# Fitting a nanobody to an anti-sigma factor antagonist

How can one binder satisfy both a cluster of serines, which need well-placed hydrogen bond partners when stripped of water, and a neighboring hydrophobic surface edged with charges? That is the problem at this site on an anti-sigma factor antagonist from Spirochaetota.

Target sequence: MDNINIAKDVRPGCVLLTVTGAVSSYTYGEFESRVHGALKENHVVLDLSGVTAMSSSGLGVLISAYDEGLKYQRRLCILNPSESVRRAIELTGFSEMFTVIKSLDELD

Starting nanobody: QLQLVESGGGLVQAGGSLRLSCTASGSTFDMGWFRQGPGKEREFVAYIFEGINYIYYADSVKGRFTISRDNAKNTLYLQMNSLKSEDTAVYYCAAEKGDDVEGLVWGKGTRVTVSS

Folding the sequences together gives this model.
Amino acid sequence: MDNINIAKDVRPGCVLLTVTGAVSSYTYGEFESRVHGALKENHVVLDLSGVTAMSSSGLGVLISAYDEGLKYQRRLCILNPSESVRRAIELTGFSEMFTVIKSLDELD
Amino acid sequence: QLQLVESGGGLVQAGGSLRLSCTASGSTFDMGWFRQGPGKEREFVAYIFEGINYIYYADSVKGRFTISRDNAKNTLYLQMNSLKSEDTAVYYCAAEKGDDVEGLVWGKGTRVTVSS
């Protein structure tokens, strides 16, 4: 059974979501709700280091969230993407669309 | 085994239109179109993310291209209007098979050449 855990940390200037587990056909809905919900509050940082699998639907959530961020002048940044996330981004050719960082210090 | 076959490519003058088709041999979920122009890397064109009910278009084709799907025929379409020389590329159909998270299945591609 696929499980996902999303922990929220409200920080000065952004919302940090830490995602653990699979973003799959069973979990993408929760991922979508949490990411888009956070974008309504502020710029969003997604810590995807604990993501064990990423489906095309999960990638679709990232793309739709990026587009929503552009519309509202809010950023979506990816912190420490796992190999699964990196592979999903690479397969689509969207690696330059997403801002990928190694630490929160890079946000300044 | 899922197979994707594109058709509808050809030579067309700038300002013209083409409709690409991609027929799938079995069930698909998310599907879309990519393209690769001469000397360029493959890029996203348009994609249907069924799970989140979302359709994405690359900025370069917004307003000119329309992606659609006929589930009865297992066929994906790309209607391309107001074609430009920059749209010259091999167009590839791609689909995610069922719950398979290991990657996309790709068609062989169909060539589109836009002359001025």

All structures and binding changes here come from computation, not experiment. Numbering runs sequentially along each chain, without an antibody scheme. Every swap is made in the nanobody, and each design is built on and compared with the best so far, called the working design.

## Design 1

Q: Phe29 only grazes target Ser57. What does Phe29Gly do?

A: Computed binding goes up, and this becomes the working design. Gly29 has no lasting contact. The binder's Asp99 now rests against target Ser25, while its Asp30 stops hydrogen bonding to target Ser57. These mixed changes do not clearly explain the gain.

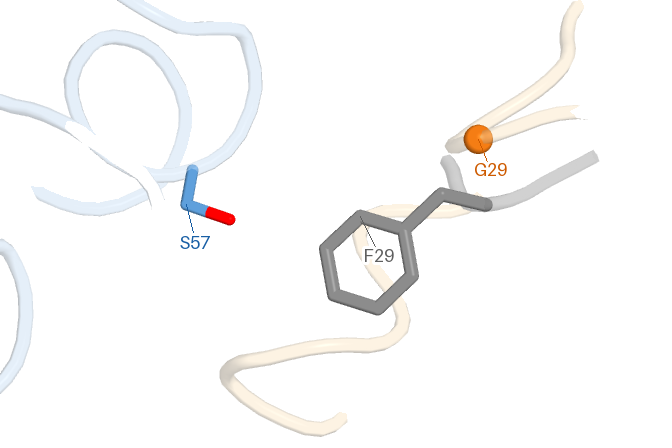
Phe29Gly beside target Ser57, with the old side chain gray, the new one orange and target residues blue. Only one of the repeated predictions is pictured each time, with dashes for its possible hydrogen bonds; the description keeps to bonds found in a majority of the models.

## Design 2

Q: Glu96 touches target Ser56 and hydrogen bonds to its backbone; Gly29, Met31 and Leu104 have no steady contacts. How do Gly29Phe, Met31Ser, Glu96Val and Leu104Gln fare together?

A: The design is predicted to bind better, and all four carry forward, restoring Phe29. Val96 only brushes Ser56, but Gln104 bonds to the backbone of target Leu91 and touches Thr92. Binder Phe34 also meets target Gly93 and Phe94, though other aromatic contacts lapse. The new contacts may help, but no swap can be credited alone.

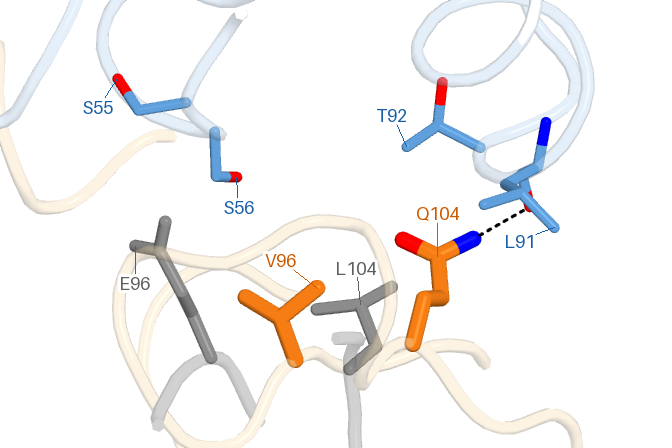
Glu96Val and Leu104Gln with target Ser55, Ser56, Leu91 and Thr92.

## Design 3

Q: Asp99 hydrogen bonds to target Ser55, Ser56 and Ser57, and Gln104 contacts target Leu91 and Thr92. What follows from Asp99Ser with Gln104His?

A: Computed binding drops sharply, so neither stays. Ser99 keeps only the backbone-to-backbone bond with Ser56, and His104 touches Thr92 without bonding to Leu91. Serine is probably too short to span the cluster, though the swaps' effects are not separated.

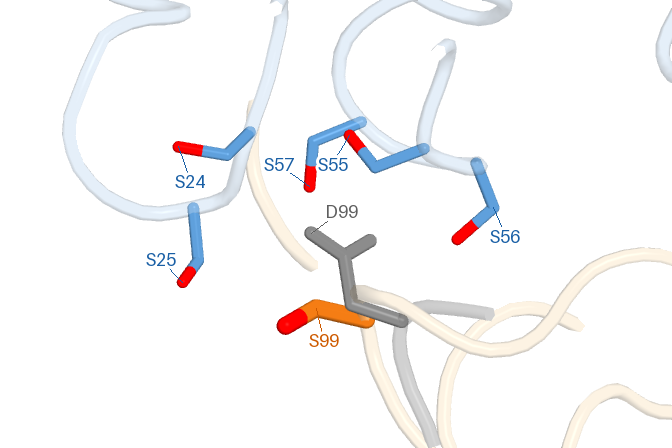
Asp99Ser with target Ser55, Ser56 and Ser57.

## Design 4

Q: Gln104 bonds to the target's Leu91 backbone and leans on Thr92. How does Gln104Tyr compare?

A: It ranks about level, and Gln104 stays. Tyr104 lies against both residues and bonds to the Thr92 backbone, apparently an even trade.

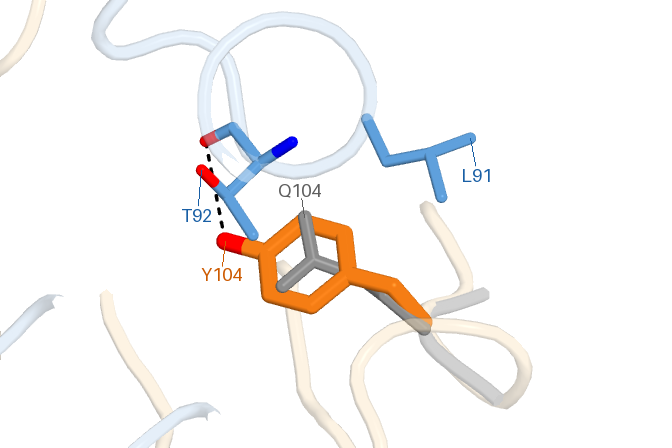
Gln104Tyr beside target Leu91 and Thr92.

## Design 5

Q: Ile52 touches target Tyr28, Gly60 and Val61; Tyr56 touches target Ile63, Asp67 and Met97; Asp99 holds the serine cluster; Gln104 meets target Leu91 and Thr92. What happens with Ile52Tyr, Tyr56Arg, Asp99Asn and Gln104Tyr?

A: The set comes out far behind in the prediction and is dropped. Tyr52 adds a hydrogen bond to target Glu32, and Arg56 forms a salt bridge with Asp67. However, binder Lys62 loses its own bridge to Asp67, binder Gly51 its bond to Tyr28, and position 99 part of its network. The new contacts may come at the expense of more useful ones.

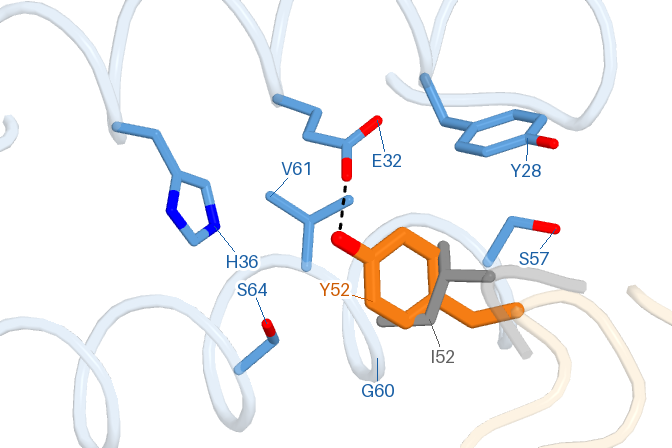
Ile52Tyr with target Tyr28, Glu32, Gly60, Val61 and Ser64.

## Design 6

Q: Glu50 has no steady partner on the target. What is the effect of Glu50Ser?

A: Computed binding is essentially unchanged, and the swap is not kept. Ser50 also finds no partner, which probably explains the indifference.

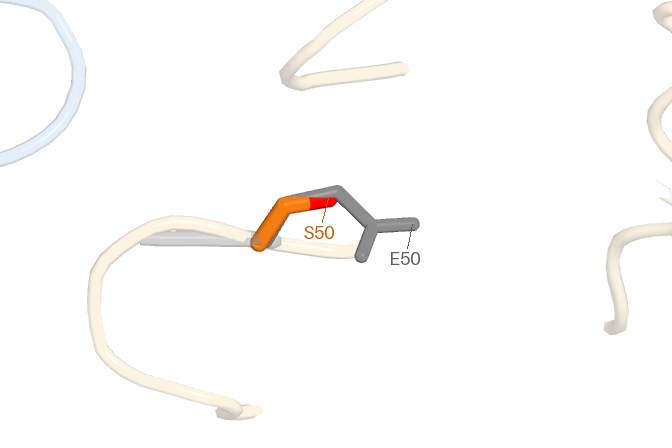
Glu50Ser, with no target residue near enough to draw.

## Design 7

Q: Asp99 bonds to the serine cluster, and Glu102 lies against target Arg87 in a salt bridge. Where do Asp99Asn and Glu102Asp rank?

A: They roughly tie with the working design, which stays. Asn99 still hydrogen bonds to target Ser56 and Ser57 and reaches Ser25, while Asp102 keeps the bridge. This suggests that shape and hydrogen bonding matter more than charge at position 99.

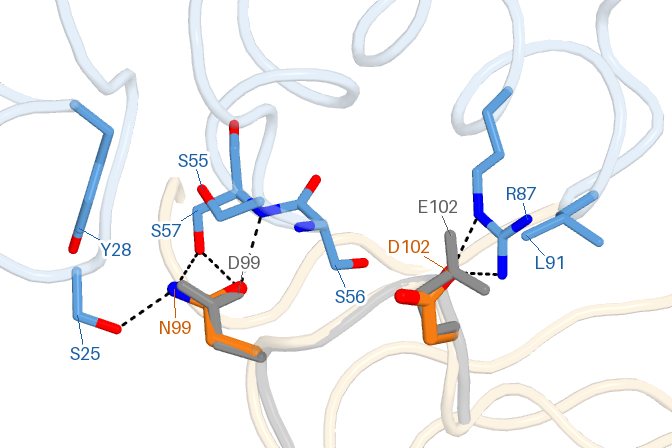
Asp99Asn and Glu102Asp with target Ser25, Ser55, Ser56, Ser57 and Arg87.

## Design 8

Q: Tyr47 rests on target Phe94, and Asp99 engages the serines. What do Tyr47Ala and Asp99Tyr bring?

A: The pair is predicted to impair binding and is discarded. Both Ala47 and binder Phe34 are out of contact with Phe94. Tyr99 touches target Ser25 but retains only the backbone bond to Ser56. Lost aromatic packing, lost hydrogen bonds or both could be responsible.

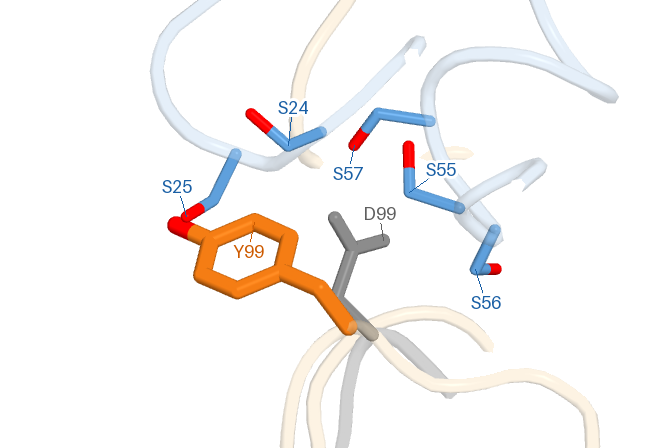
Asp99Tyr with target Ser25, Ser55, Ser56 and Ser57.

## Design 9

Q: Asp30 hydrogen bonds to target Ser56, which Val96 just brushes. How do Asp30Thr and Val96Gln perform?

A: This design ranks much lower and is set aside. Thr30 and Gln96 both hydrogen bond to Ser56, so the contacts do not explain the fall.

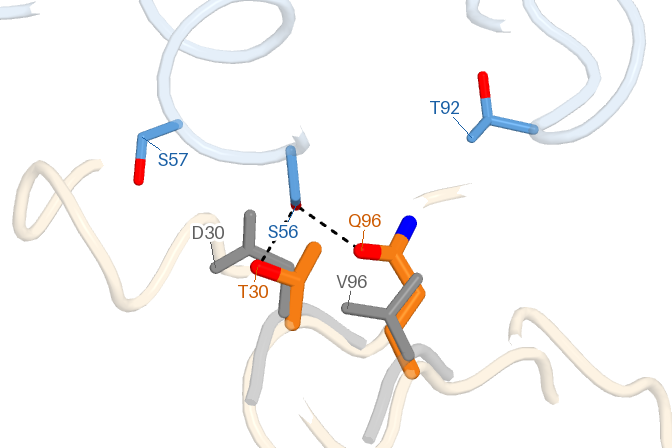
Asp30Thr and Val96Gln with target Ser56, Ser57 and Thr92.

## Design 10

Q: Gln104 touches target Thr92 and bonds to the Leu91 backbone. What does Gln104Phe change?

A: Predicted binding holds about steady, and glutamine remains. Phe104 covers both residues without a hydrogen bond, so ring packing seems able to stand in for it.

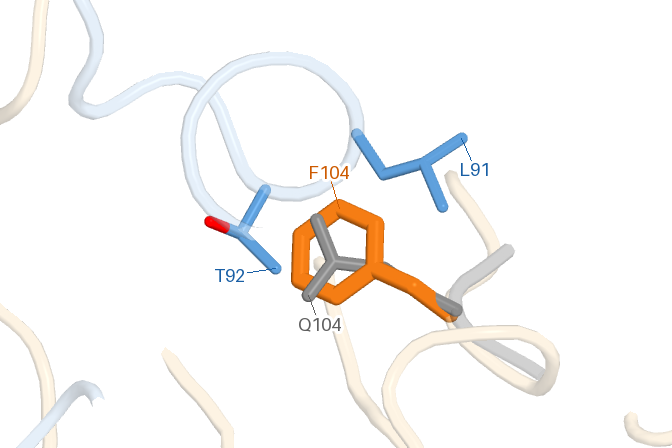
Gln104Phe beside target Leu91 and Thr92.

## Design 11

Q: Asp30 bonds to target Ser56, and Val96 skims it. What comes of Asp30Gly with Val96Ala?

A: Computed binding goes down steeply, and both are rejected. Neither small residue keeps a target contact. Losing the aspartate, as in design 9, is a plausible cause, but position 96 changes both times too.

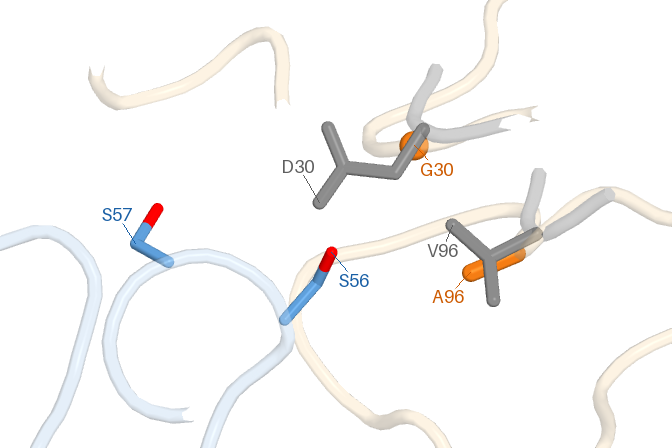
Asp30Gly and Val96Ala near target Ser56 and Ser57.

## Design 12

Q: The backbone of Gly51 hydrogen bonds to target Tyr28. How does Gly51Leu fare?

A: It comes out about even in the prediction, so glycine stays. Leu51 loses the bond but nestles against target Ser25, Tyr28 and Ser57, which may compensate.

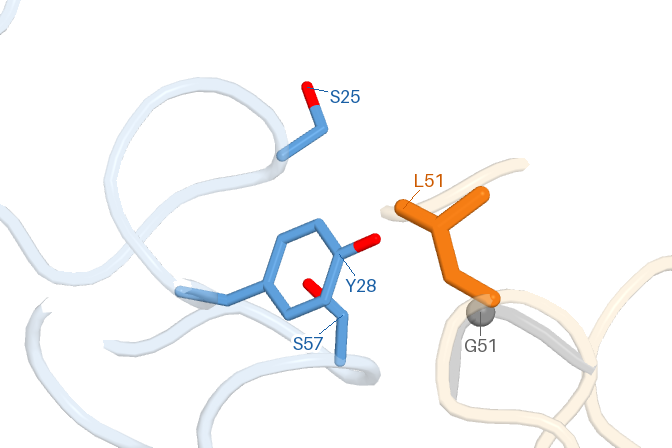
Gly51Leu with target Ser25, Tyr28 and Ser57.

## Design 13

Q: Neither Gly98 nor Gly103 steadily contacts the target. What is the effect of Gly98Thr with Gly103Ser?

A: The pair is predicted to improve binding and joins the working design. Neither new residue makes a lasting contact, but binder Val101 now meets target Ser55. Replacing flexible glycines may steady the loop that carries Asp99 and Val101.

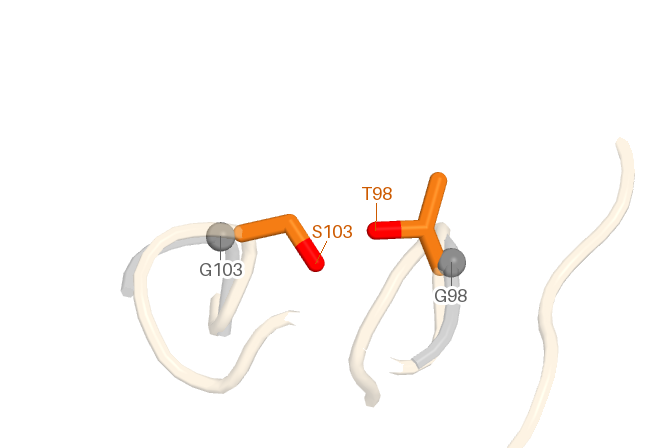
Gly98Thr and Gly103Ser, with no target residue near enough to draw.

## Design 14

Q: Val96 brushes target Ser56, Gln104 now simply rests on target Thr92, and Lys97 and Thr98 lack steady contacts. What about Val96Gln, Lys97Val, Thr98Ser and Gln104Ile?

A: The combination ranks lower and is not kept. Gln96 bonds to Ser56 and Ile104 still touches Thr92. Among other shifts, binder Val101 leaves target Ser55, hinting at a less favorable loop shape without singling out a swap.

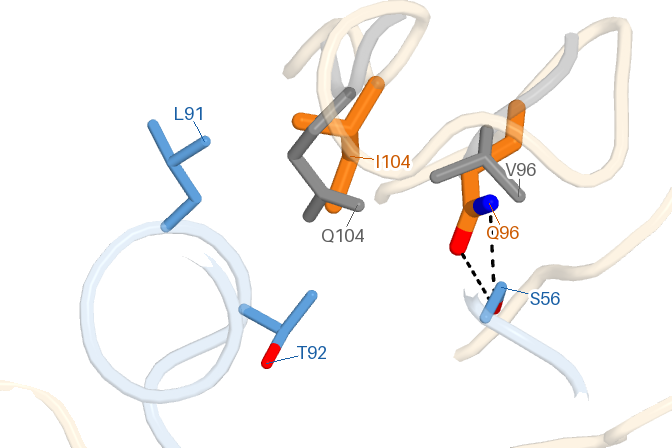
Gln104Ile and Val96Gln with target Ser56, Leu91 and Thr92.

## Design 15

Q: Phe49 sits against target Gly60, Ile63 and Phe94. How does Phe49Gln compare?

A: It is predicted to bind worse, so phenylalanine stays. Gln49 reaches only Gly60. A flexible polar amide is probably a poor substitute for a ring against these hydrophobic side chains.

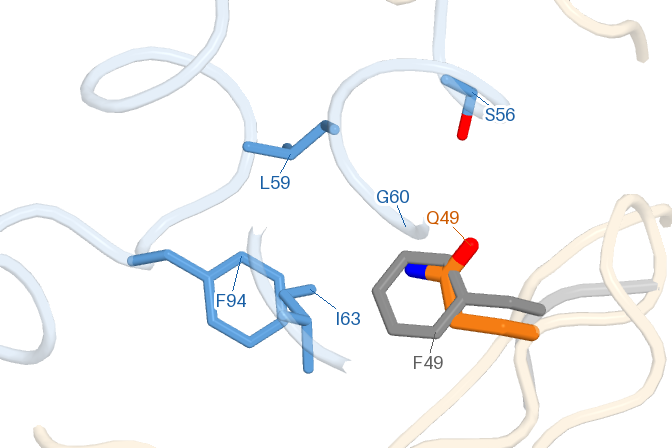
Phe49Gln with target Gly60, Ile63 and Phe94.

## Design 16

Q: Asp30 bonds to target Ser56, Gln104 touches target Thr92, and Glu50 and Asn53 have no steady partners. What follows from Asp30Ser, Glu50Ser, Asn53Gly and Gln104Ile?

A: The design falls far behind in the prediction and is dropped. Ser30 merely grazes Ser56, while Ile104 keeps the Thr92 contact. Glu50Ser was neutral earlier, and the lost Asp30 bond is a likely contributor, though the other swaps may share the blame.

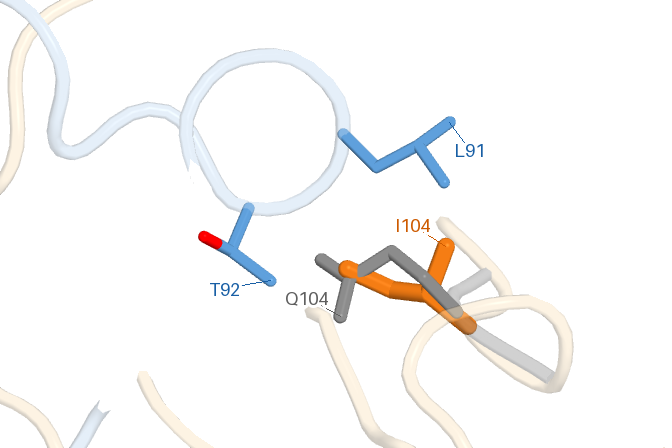
Gln104Ile beside target Leu91 and Thr92.

## Design 17

Q: Gly51 bonds to target Tyr28; Ile52 touches target Tyr28, Gly60 and Val61; Tyr54 contacts target Ser64 and Asp67; Asp99 holds the serines. Where do Gly51Phe, Ile52Phe, Tyr54Arg and Asp99His rank?

A: They rank much lower, and none is kept. The prediction cannot place the nanobody reliably, so new contacts are unknown. Added bulk at several contact points may prevent a fit.

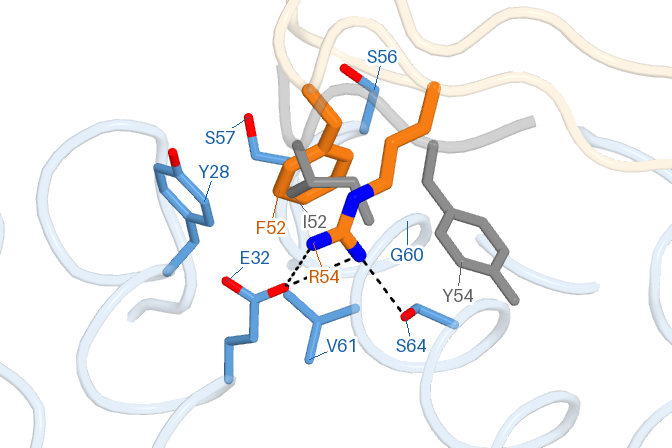
Ile52Phe and Tyr54Arg with target Tyr28, Glu32, Gly60, Val61 and Ser64.

## Design 18

Q: Phe49 covers target Gly60, Ile63 and Phe94, while Asp99 bonds to the serine cluster. What do Phe49His and Asp99Ile do?

A: They are predicted to impair binding greatly and are discarded. No trustworthy bound arrangement emerges. A more polar ring facing hydrophobic residues and a hydrocarbon facing serines plausibly mismatch both surfaces.

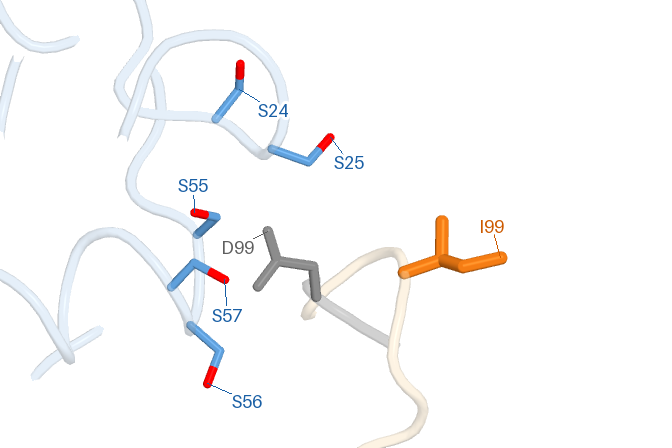
Asp99Ile laid onto the earlier design's pose, with target Ser55, Ser56 and Ser57.

## Design 19

Q: Asp30 hydrogen bonds to target Ser56. What happens with Asp30Glu?

A: Computed binding goes down, and aspartate stays. Glu30 still bonds to Ser56 and also presses against it, but binder Asp99 loses its packing with target Ser57, and binder Asp59 sits near the like-charged target Asp67. Since the swap preserves charge, the extra length may be nudging the interface out of place.

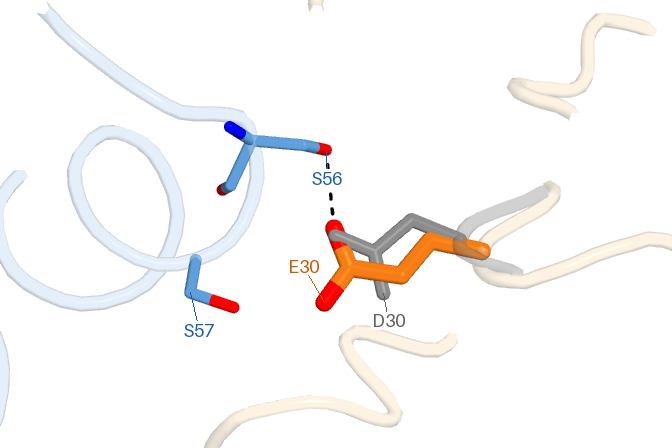
Asp30Glu beside target Ser56 and Ser57.

## What this target wants

Design 13 is the overall best, with a confidently modelled interface and far better predicted binding than the start. It carries Met31Ser, Glu96Val, Gly98Thr, Gly103Ser and Leu104Gln.

Final nanobody: QLQLVESGGGLVQAGGSLRLSCTASGSTFDSGWFRQGPGKEREFVAYIFEGINYIYYADSVKGRFTISRDNAKNTLYLQMNSLKSEDTAVYYCAAVKTDDVESQVWGKGTRVTVSS

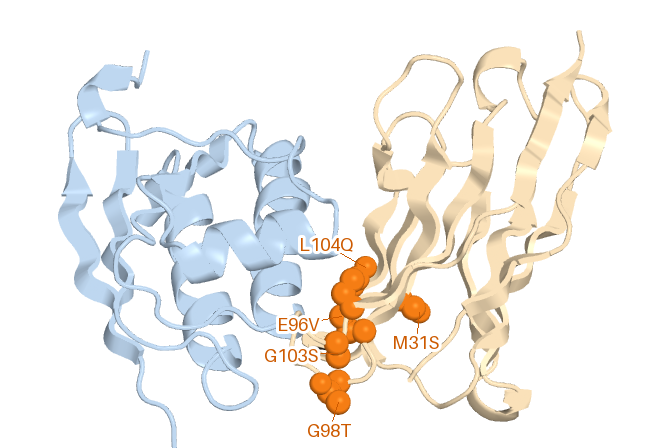
The final complex, with the target pale blue, the binder pale orange and side chains that differ from the start as orange spheres.

At target Ser55, Ser56 and Ser57, the predictions favor compact hydrogen bonding partners: aspartate at binder position 30, and aspartate or possibly asparagine at 99. Against target Ile63 and Phe94 they favor a hydrophobic ring at 49. In the model, binder Phe34, Phe44, Tyr47, Ile52 and Tyr56 extend this packing. At the edges, binder Tyr54 and Lys62 engage target Asp67, and an acid at 102 pairs with target Arg87.

The best design has valine at 96 and threonine and serine at 98 and 103, though none was tested alone. Position 104 accepts glutamine, tyrosine or phenylalanine, while 50 tolerates serine and 51 leucine.

The predictions argue against lengthening or removing Asp30, making position 49 polar, or putting a tiny, bulky or greasy residue at 99, although much of that evidence comes from combined swaps.